Interviewer: A tryptophan sits partway along the helix that lines this site, next to an open strand edge. The target is a DUF1574 family protein from Parabacteroides goldsteinii, possibly a single domain of it: LETCHRNMIRRWVLSLHKIIQFCEDKQIQLILVTTPTWHSYYEHLDKHQLDQLLSTAKELDNNHENVFYFNFLKDDRFNDNDFKDGDHLSEDGAEKFTKILKDSIKHKLDIEL

The starting design is a 63-residue minibinder: NSEVFNESDLEGDTLIILLPQKVERIEVDGEPKYRVTGTAINENGKEFTIIYIDDVDEEDLDQ

In silico complex, binder last:
């Protein structure tokens, strides 16, 4: 079981590297985002695996000029009313998240989405 | 290794990927594979799915 979870984390990290290469080849700005719905995922992984994912995303930002990472995992602008089943954003919550994300990207990267 | 997405969904010079991606073990023609599925958003706010199929390496088989 532990080995299975570690292999899953390794697979999505590997897929990120392939996506990064694709974006570099096409001169696309890649933005990695951890959404507020991460709580349900967090509850199913141990803290080491979560820390590994978050640190990997941060490292990709640091090591690739075309990669930036935004972490909204525990962003306190979101409350229970923003989720439809406790784990996933409602329609209103997703609209709020989209506005927050666009503002963050514009502020940090000067990219208008 | 393969990627499955419609390139017409990739509009503009910016791509957003929501983390974490979903990982499933599947079988293709009798061989175990990983299917990695992610939600992506293009510059115009359009949400689409990226799918990546990857091999199960020997380290995974030694569990």
């Amino acid at each position: 079981l532990e080995t299975c979870h570690r292999n899953m984390i390794r697979r999505w990290v590997l897929s990120l590297h392939k996506i990064i290469q694709f974006c570099e080849d096409k001169q696309i700005q890649l933005i990695l985002v951890t959404t507020p719905t991460w709580h349900s995922y967090y509850e199913h992984l141990d803290k080491h695996q979560l820390d590994q994912l978050l640190s990997t995303a941060k490292e990709l930002d640091n090591n690739h000029e075309n990669v930036f990472y935004f972490n909204f995992l525990k962003d306190d602008r979101f409350n229970d009313n923003d989720f439809k089943d406790g784990d996933h954003l409602s329609e209103d919550g997703a609209e709020k998240f989209t506005k927050i994300l666009k503002d963050s990207i514009k502020h940090k990267l000067d990219i208008e989405l | 290794n393969s990627e499955v997405f419609n390139e017409s969904d990739l509009e503009g010079d910016t791509l957003i990927i929501l983390l974490p991606q979903k990982v499933e073990r599947i079988e293709v023609d009798g061989e175990p594979k990983y299917r990695v599925t992610g939600t992506a958003i293009n510059e115009n706010g359009k949400e689409f799915t990226i799918i990546y199929i990857d091999d199960v390496d020997e380290e995974d088989l030694d569990q």

How do they fit together?

Designer: The structures and binding effects here are all computed, not measured. The binder's second strand pairs with the backbone of target Gln29, Ile31 and Val33. Its sheet and loops cover the target helix bearing Trp12 and Phe22, and acidic residues near its C-terminus meet target Arg10 and Arg11. Each variant is compared with the template, the best design so far.

Interviewer: What does Phe5→His/Leu15→His do, in an early loop and the pairing strand?

Designer: It is a far poorer predicted binder, with no reliable placement on the target. Binder Phe5 rests on target Phe22, and binder Leu15 on target Leu30. Polar histidine probably suits these greasy spots badly, though either mutation could be responsible.

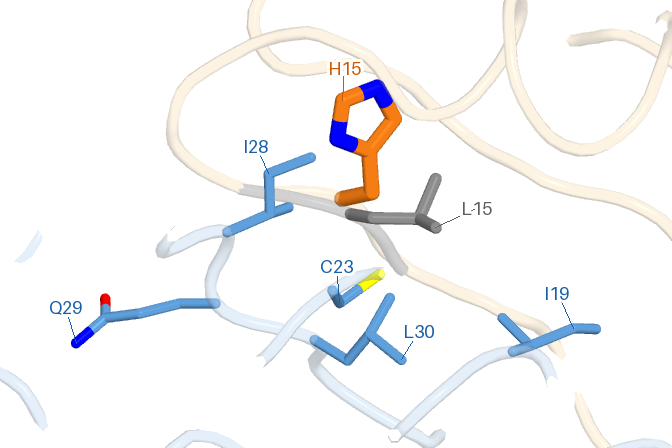
Leu15→His near target Ile19, Ile28 and Leu30, with the old side chain gray, the new one orange and target residues blue. Here and below, any dashes link polar atoms that lie close in one sampled model; the text follows the consensus of the predictions, so the two can differ.

Interviewer: And Leu10→Phe, in the loop before that strand?

Designer: Predicted binding is about the same, so the template stays. The ring keeps leucine's contact with target Phe22 and also reaches Ile28, without evident benefit.

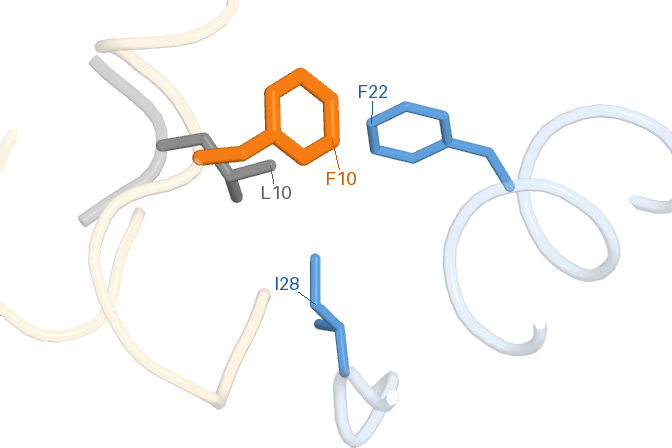
Leu10→Phe beside target Phe22 and Ile28.

Interviewer: What about Ile16→Leu/Glu43→Ser, in the pairing strand and a loop?

Designer: That is a predicted loss. Leucine still lies against target Ile31 and adds Val33, while serine gives up a glancing touch on target Leu113. The contacts don't explain it, though isoleucine's branched side chain generally favors strands more.

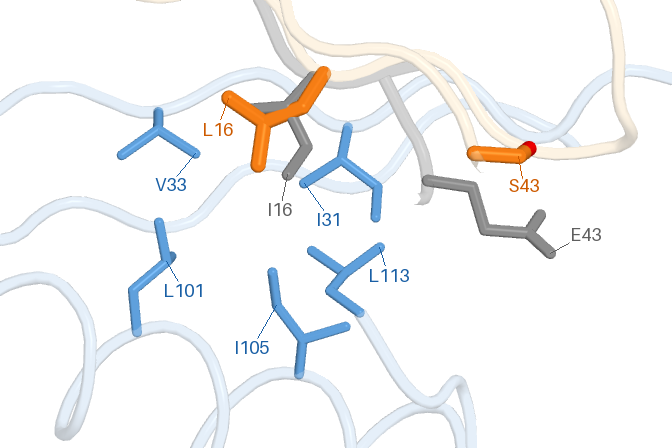
Ile16→Leu/Glu43→Ser with target Ile31, Val33 and Leu113.

Interviewer: How does Asp54→Asn fare, in the fifth strand?

Designer: It is predicted to be harmless. The salt bridge to target Arg11 becomes simple packing, and binder Leu19 stops packing against target Val33. Neighboring binder acids may make this charge dispensable.

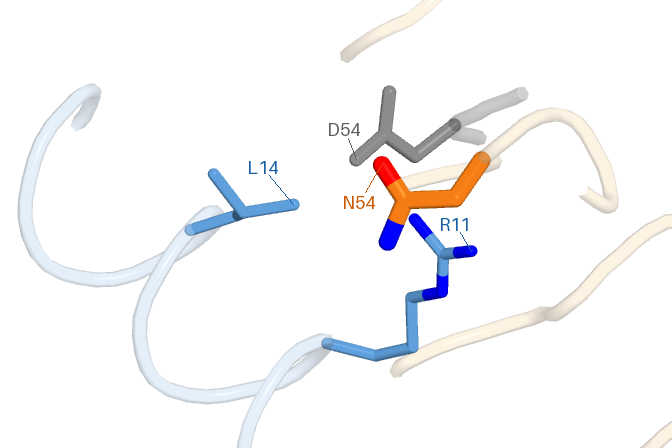
Asp54→Asn near target Arg11 and Leu14.

Interviewer: Take Asn1→Gln/Thr14→Ser/Leu19→Val/Pro20→Ile, mostly in and around the pairing strand.

Designer: It is predicted to bind more weakly, in a different pose. Binder Leu19 nestles among target Leu16, Leu32 and Val33, whereas valine only grazes the surface, and the new Ile20 takes over the backbone bond to Val33. Serine trades packing on target Ile31 for a backbone bond to Gln29, and binder position 1 stays peripheral. Disturbed strand pairing is a plausible cause, but no mutation is isolated.

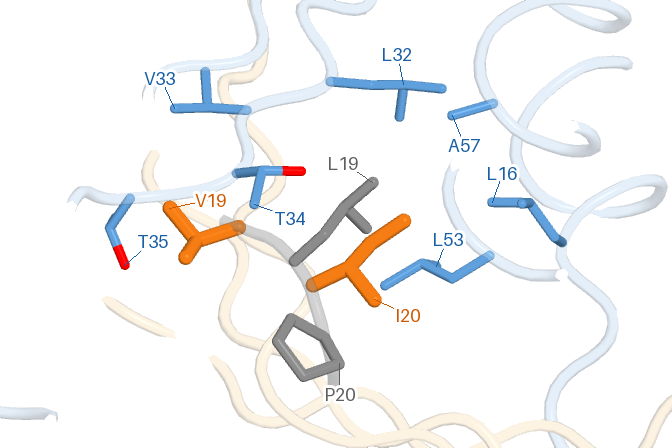
Leu19→Val/Pro20→Ile among target Leu16, Leu32, Val33 and Leu53.

Interviewer: What happens with Glu59→Pro, in the binder's helix?

Designer: There is no clear predicted change. The salt bridge to target Arg10 goes, as does binder Asp60's hydrogen bond to target Asn7, so both seem expendable.

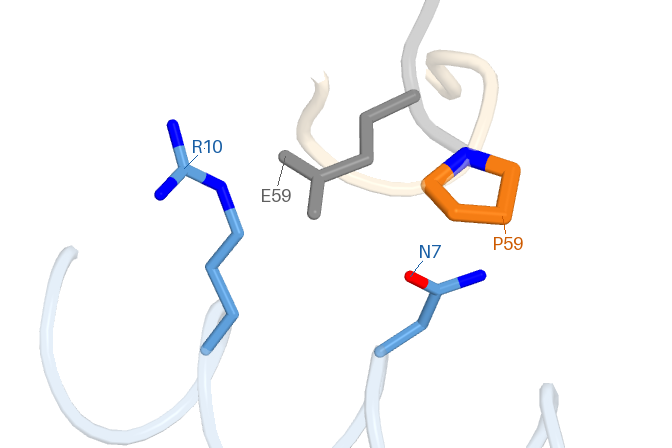
Glu59→Pro near target Asn7 and Arg10.

Interviewer: And Asp13→Phe/Tyr34→Val/Asp57→Pro/Asp60→Gln, spread over loops, sheet and helix?

Designer: A large predicted loss, leaving no trustworthy pose. In the template, Asp13 bonds to the backbone of target Gln29, Tyr34 leans on target Arg11, and Asp57 and Asp60 pair with target Arg10 and Arg11. Stripping several partners from those arginines may be too much.

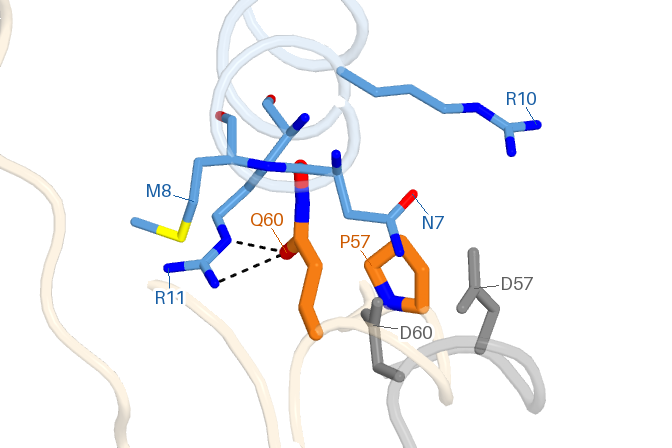
Asp57→Pro/Asp60→Gln with target Asn7, Arg10 and Arg11.

Interviewer: What of Tyr52→Trp, in the fifth strand?

Designer: It is predicted to be neutral. Tyrosine lies over target Ser15 and Lys18 and hydrogen-bonds to the lysine, while tryptophan meets target Ile19 instead, perhaps an even trade.

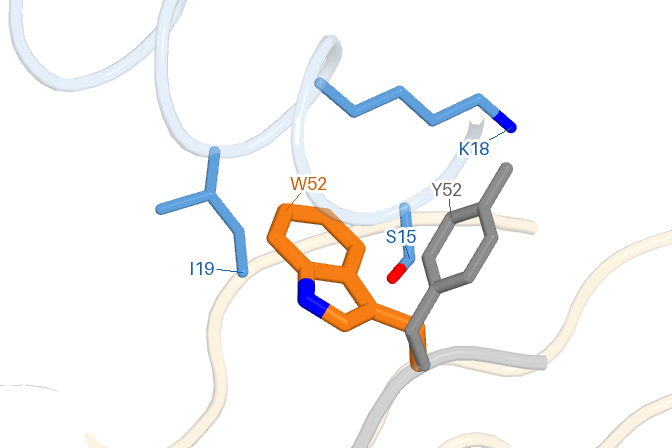
Tyr52→Trp beside target Ser15, Lys18 and Ile19.

Interviewer: How about Leu10→Asp/Asp60→Met?

Designer: This is predicted to be very harmful, and no dependable pose emerges. It puts a charge where leucine covers target Phe22 and removes one beside target Arg10 and Arg11. Either mismatch could matter.

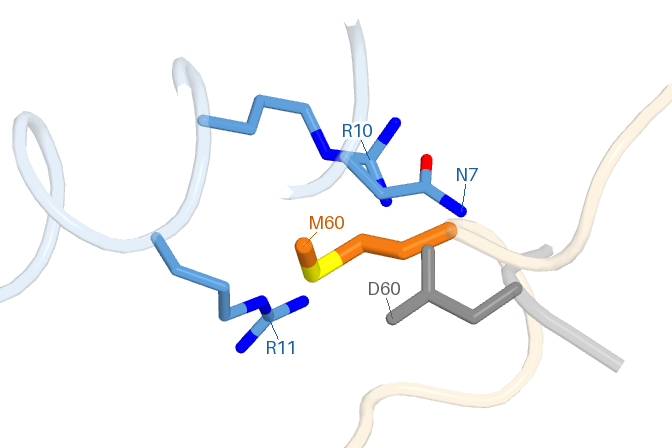
Asp60→Met laid onto the earlier design's pose, near target Asn7, Arg10 and Arg11.

Interviewer: And Tyr52→Phe/Asp57→Ile?

Designer: Predicted binding holds level. Phenylalanine loses the hydrogen bond to target Lys18 but extends its packing to Ile19. Isoleucine forfeits the salt bridges to the target arginines, and binder Asp60 lets go of Arg10. A gain could be masking a loss.

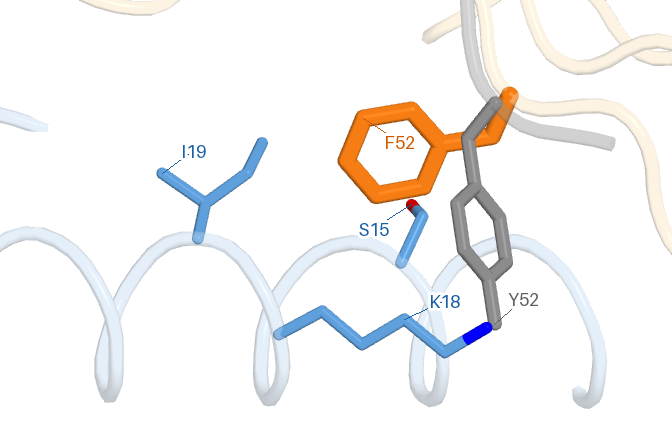
Tyr52→Phe with target Ser15, Lys18 and Ile19.

Interviewer: What does Phe5→Tyr do?

Designer: It is a comparable predicted binder. The ring now only brushes target Phe22, suggesting that close packing from this loop position is optional.

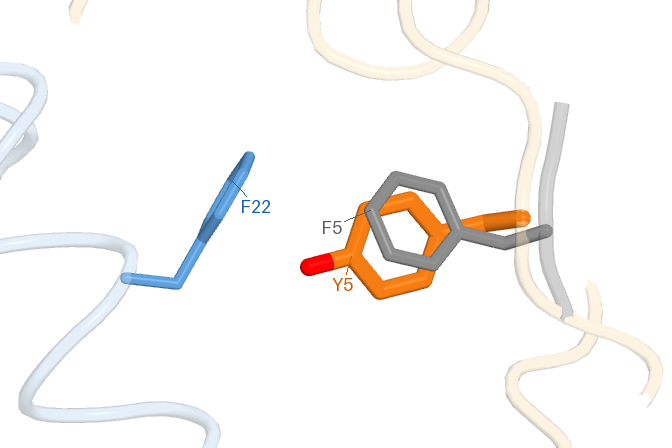
Phe5→Tyr beside target Phe22.

Interviewer: Consider Glu7→Asp/Asp55→Thr, in the early loop and fifth strand.

Designer: Predicted to be harmless, so the starting design remains the template. Binder position 7 hardly meets the target either way. Position 55 bonds to target Arg11 through its backbone, which threonine also provides.

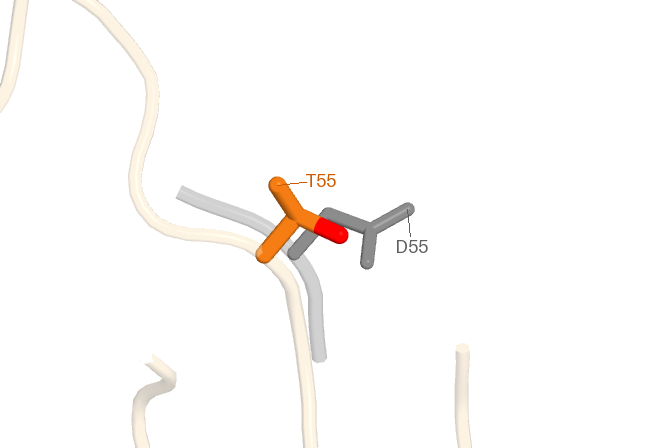
A close-up of Asp55→Thr, with no target residue near enough to draw.

Interviewer: What about Gly38→His, in the fourth strand?

Designer: It is a better predicted binder and becomes the template. Glycine makes no lasting contact, whereas histidine hydrogen-bonds to target Ser15 and rests against Ile19. It probably fills vacant space with a ring suited to both a polar and a greasy neighbor. Binder Gln21 also gains a bond to the backbone of target Trp12.

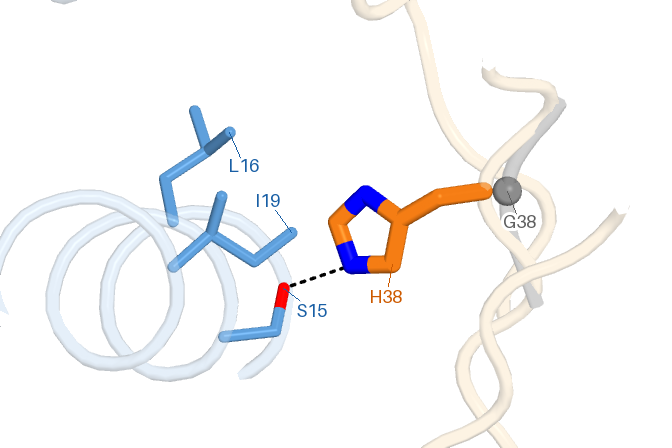
Gly38→His near target Ser15, Leu16 and Ile19.

Interviewer: And Asp13→Val/Ile17→Tyr/Leu19→Trp/Gln21→Trp, along the pairing strand and its flanks?

Designer: Predicted binding is about unchanged, and the template stays. The pose shifts, with valine packing around target Ile31 and tyrosine leaving target Ile19 and Leu32 for Thr35. Binder Trp19 reaches target Tyr41, Leu45 and Leu53, and binder Trp21 covers target Met8, Ile9 and Trp12. New packing may offset what is lost.

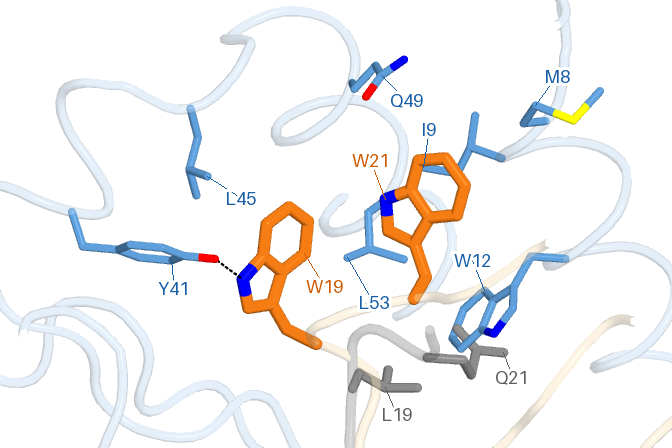
Leu19→Trp/Gln21→Trp among target Met8, Trp12, Tyr41 and Leu53.

Interviewer: What comes of combining Phe5→Tyr/Tyr52→Phe?

Designer: A predicted gain, and both are carried forward. Binder position 5 has no stable contact before or after. Phe52 adds target Ile19 to its contacts with Ser15 and Lys18, and binder Pro20 settles on target Trp12. Better hydrophobic coverage may explain it, but both mutations appear in neutral variants before His38, so neither earns sole credit.

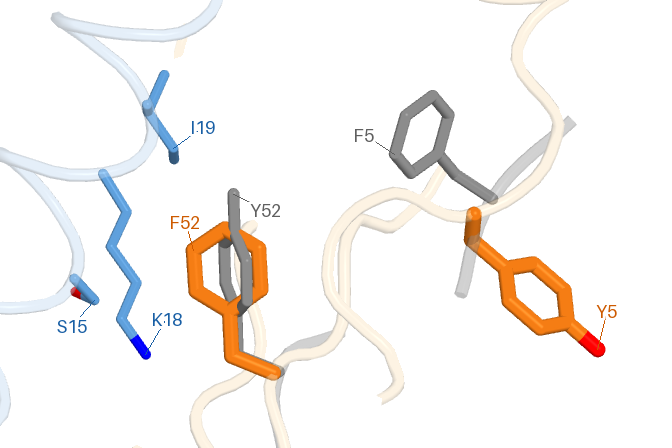
Phe5→Tyr/Tyr52→Phe with target Ser15, Lys18 and Ile19.

Interviewer: How does Glu3→Ile/Val28→Ile do, in the first and third strands?

Designer: The pair is predicted to be helpful and joins the template. Unlike glutamate, Ile3 packs against target Phe22, while binder position 28 stays off the interface. Binder Tyr5 now reaches target Phe22 and Lys26, although His38 loses its bond to target Ser15. Enclosing Phe22 is the likelier reason, but Ile28 could act through the fold.

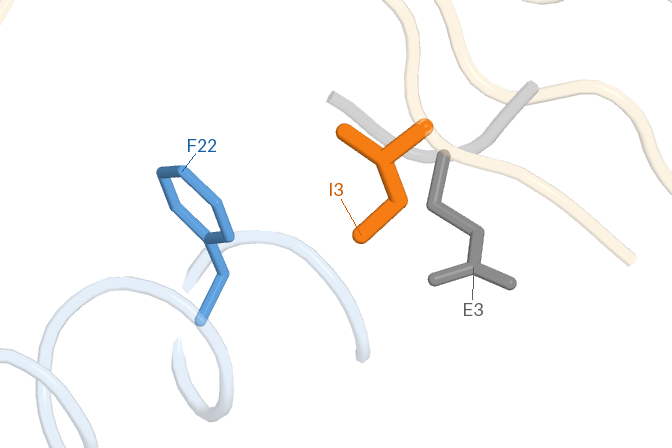
Glu3→Ile beside target Phe22.

Interviewer: And Tyr34→Gly/Asp57→Tyr, in the fourth strand and a late loop?

Designer: It is predicted to bind far more weakly. Packing on target Arg11 nearly vanishes, position 57 loses its salt bridges, and the pose shifts. Since an earlier variant tolerates losing Asp57, I suspect the missing Tyr34 ring, or glycine loosening the sheet, though the new tyrosine could contribute.

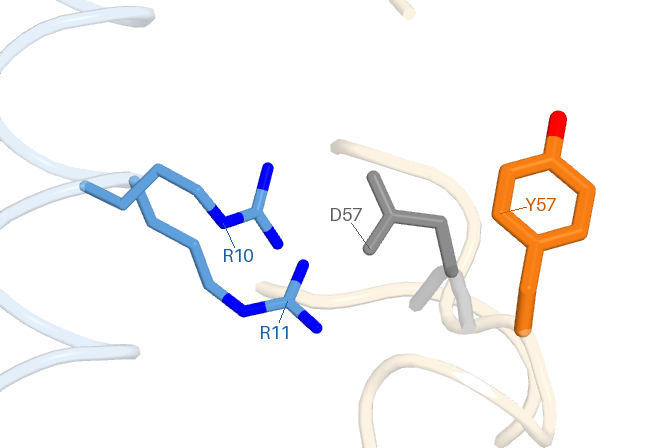
Asp57→Tyr near target Arg10 and Arg11.

Interviewer: What about Gly12→Lys/Ile16→His, before and within the pairing strand?

Designer: A much poorer predicted binder, without a credible pose. Binder Gly12 skims target Ile28, and Ile16 sits against target Ile31 and Leu113. Histidine may be too polar there, or the loop may need glycine's flexibility.

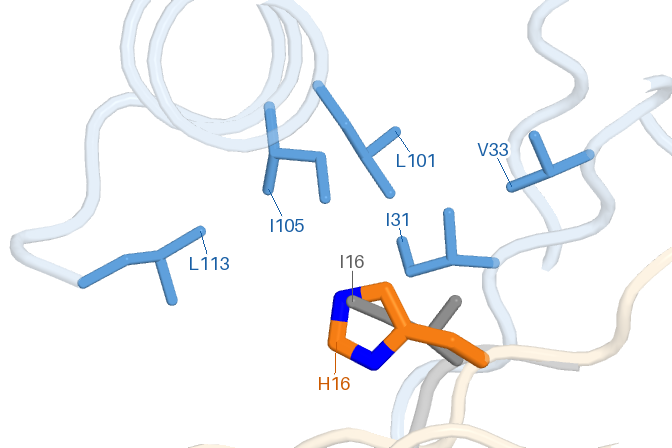
Ile16→His among target Ile31, Val33 and Leu113.

Interviewer: How does Val4→Tyr/Gln21→Gly/Glu31→Lys/Asp60→Glu fare, across sheet, loop and helix?

Designer: It is predicted to bind more tightly and becomes the template. The longer Glu60 keeps the salt bridges to target Arg10 and Arg11 and also reaches Asn7. Glycine surrenders glutamine's contacts with target Trp12, Ser15 and Leu16, but the backbone of binder Pro20 now bonds to Trp12. Binder Glu7 gains a salt bridge to target Lys26, while positions 4 and 31 make no consistent contact. The contributions cannot be separated.

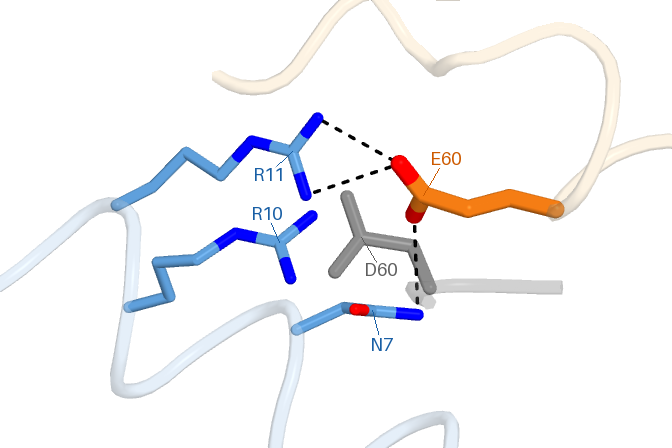
Asp60→Glu near target Asn7, Arg10 and Arg11, with the old binder laid onto the new pose.

Interviewer: Which design is best overall?

Designer: That one, a far better predicted binder than the start, with a confidently modelled interface. It carries Glu3→Ile/Val4→Tyr/Phe5→Tyr/Gln21→Gly/Val28→Ile/Glu31→Lys/Gly38→His/Tyr52→Phe/Asp60→Glu.

Its sequence is: NSIYYNESDLEGDTLIILLPGKVERIEIDGKPKYRVTHTAINENGKEFTIIFIDDVDEEELDQ

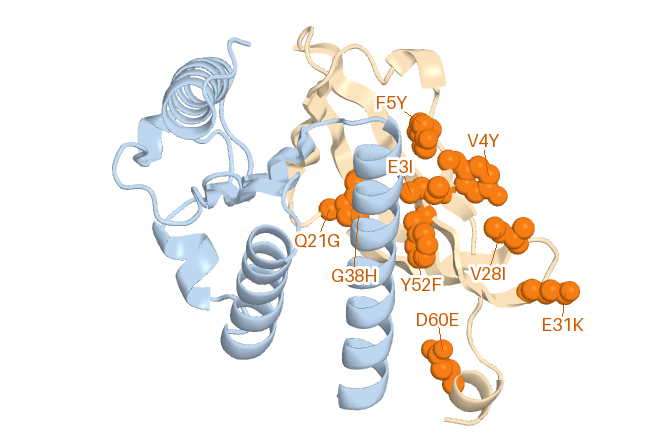
The final complex, with the target pale blue, the binder pale orange and side chains that differ from the start as orange spheres.

Interviewer: So what does this target want from a binder?

Designer: The predictions favor a strand paired with target Gln29, Ile31 and Val33, with hydrophobic side chains at binder positions 15 to 19. Over the target helix, they favor histidine at binder position 38, by target Ser15 and Ile19, the only gain traced to a single mutation. Combined mutations support phenylalanine at binder position 52 and nonpolar or aromatic residues at 3, 5 and 10 around target Phe22. For target Arg10 and Arg11, they favor an aromatic ring at binder position 34 and an acid at 60, with other acids nearby.

They disfavor polar replacements on the pairing strand or around Phe22, and removing the ring at 34 or the acid at 60, although these warnings all come from combined mutations. The acids at 54, 57 and 59 each appear dispensable while the others remain, and added bulk alone does not ensure a predicted gain.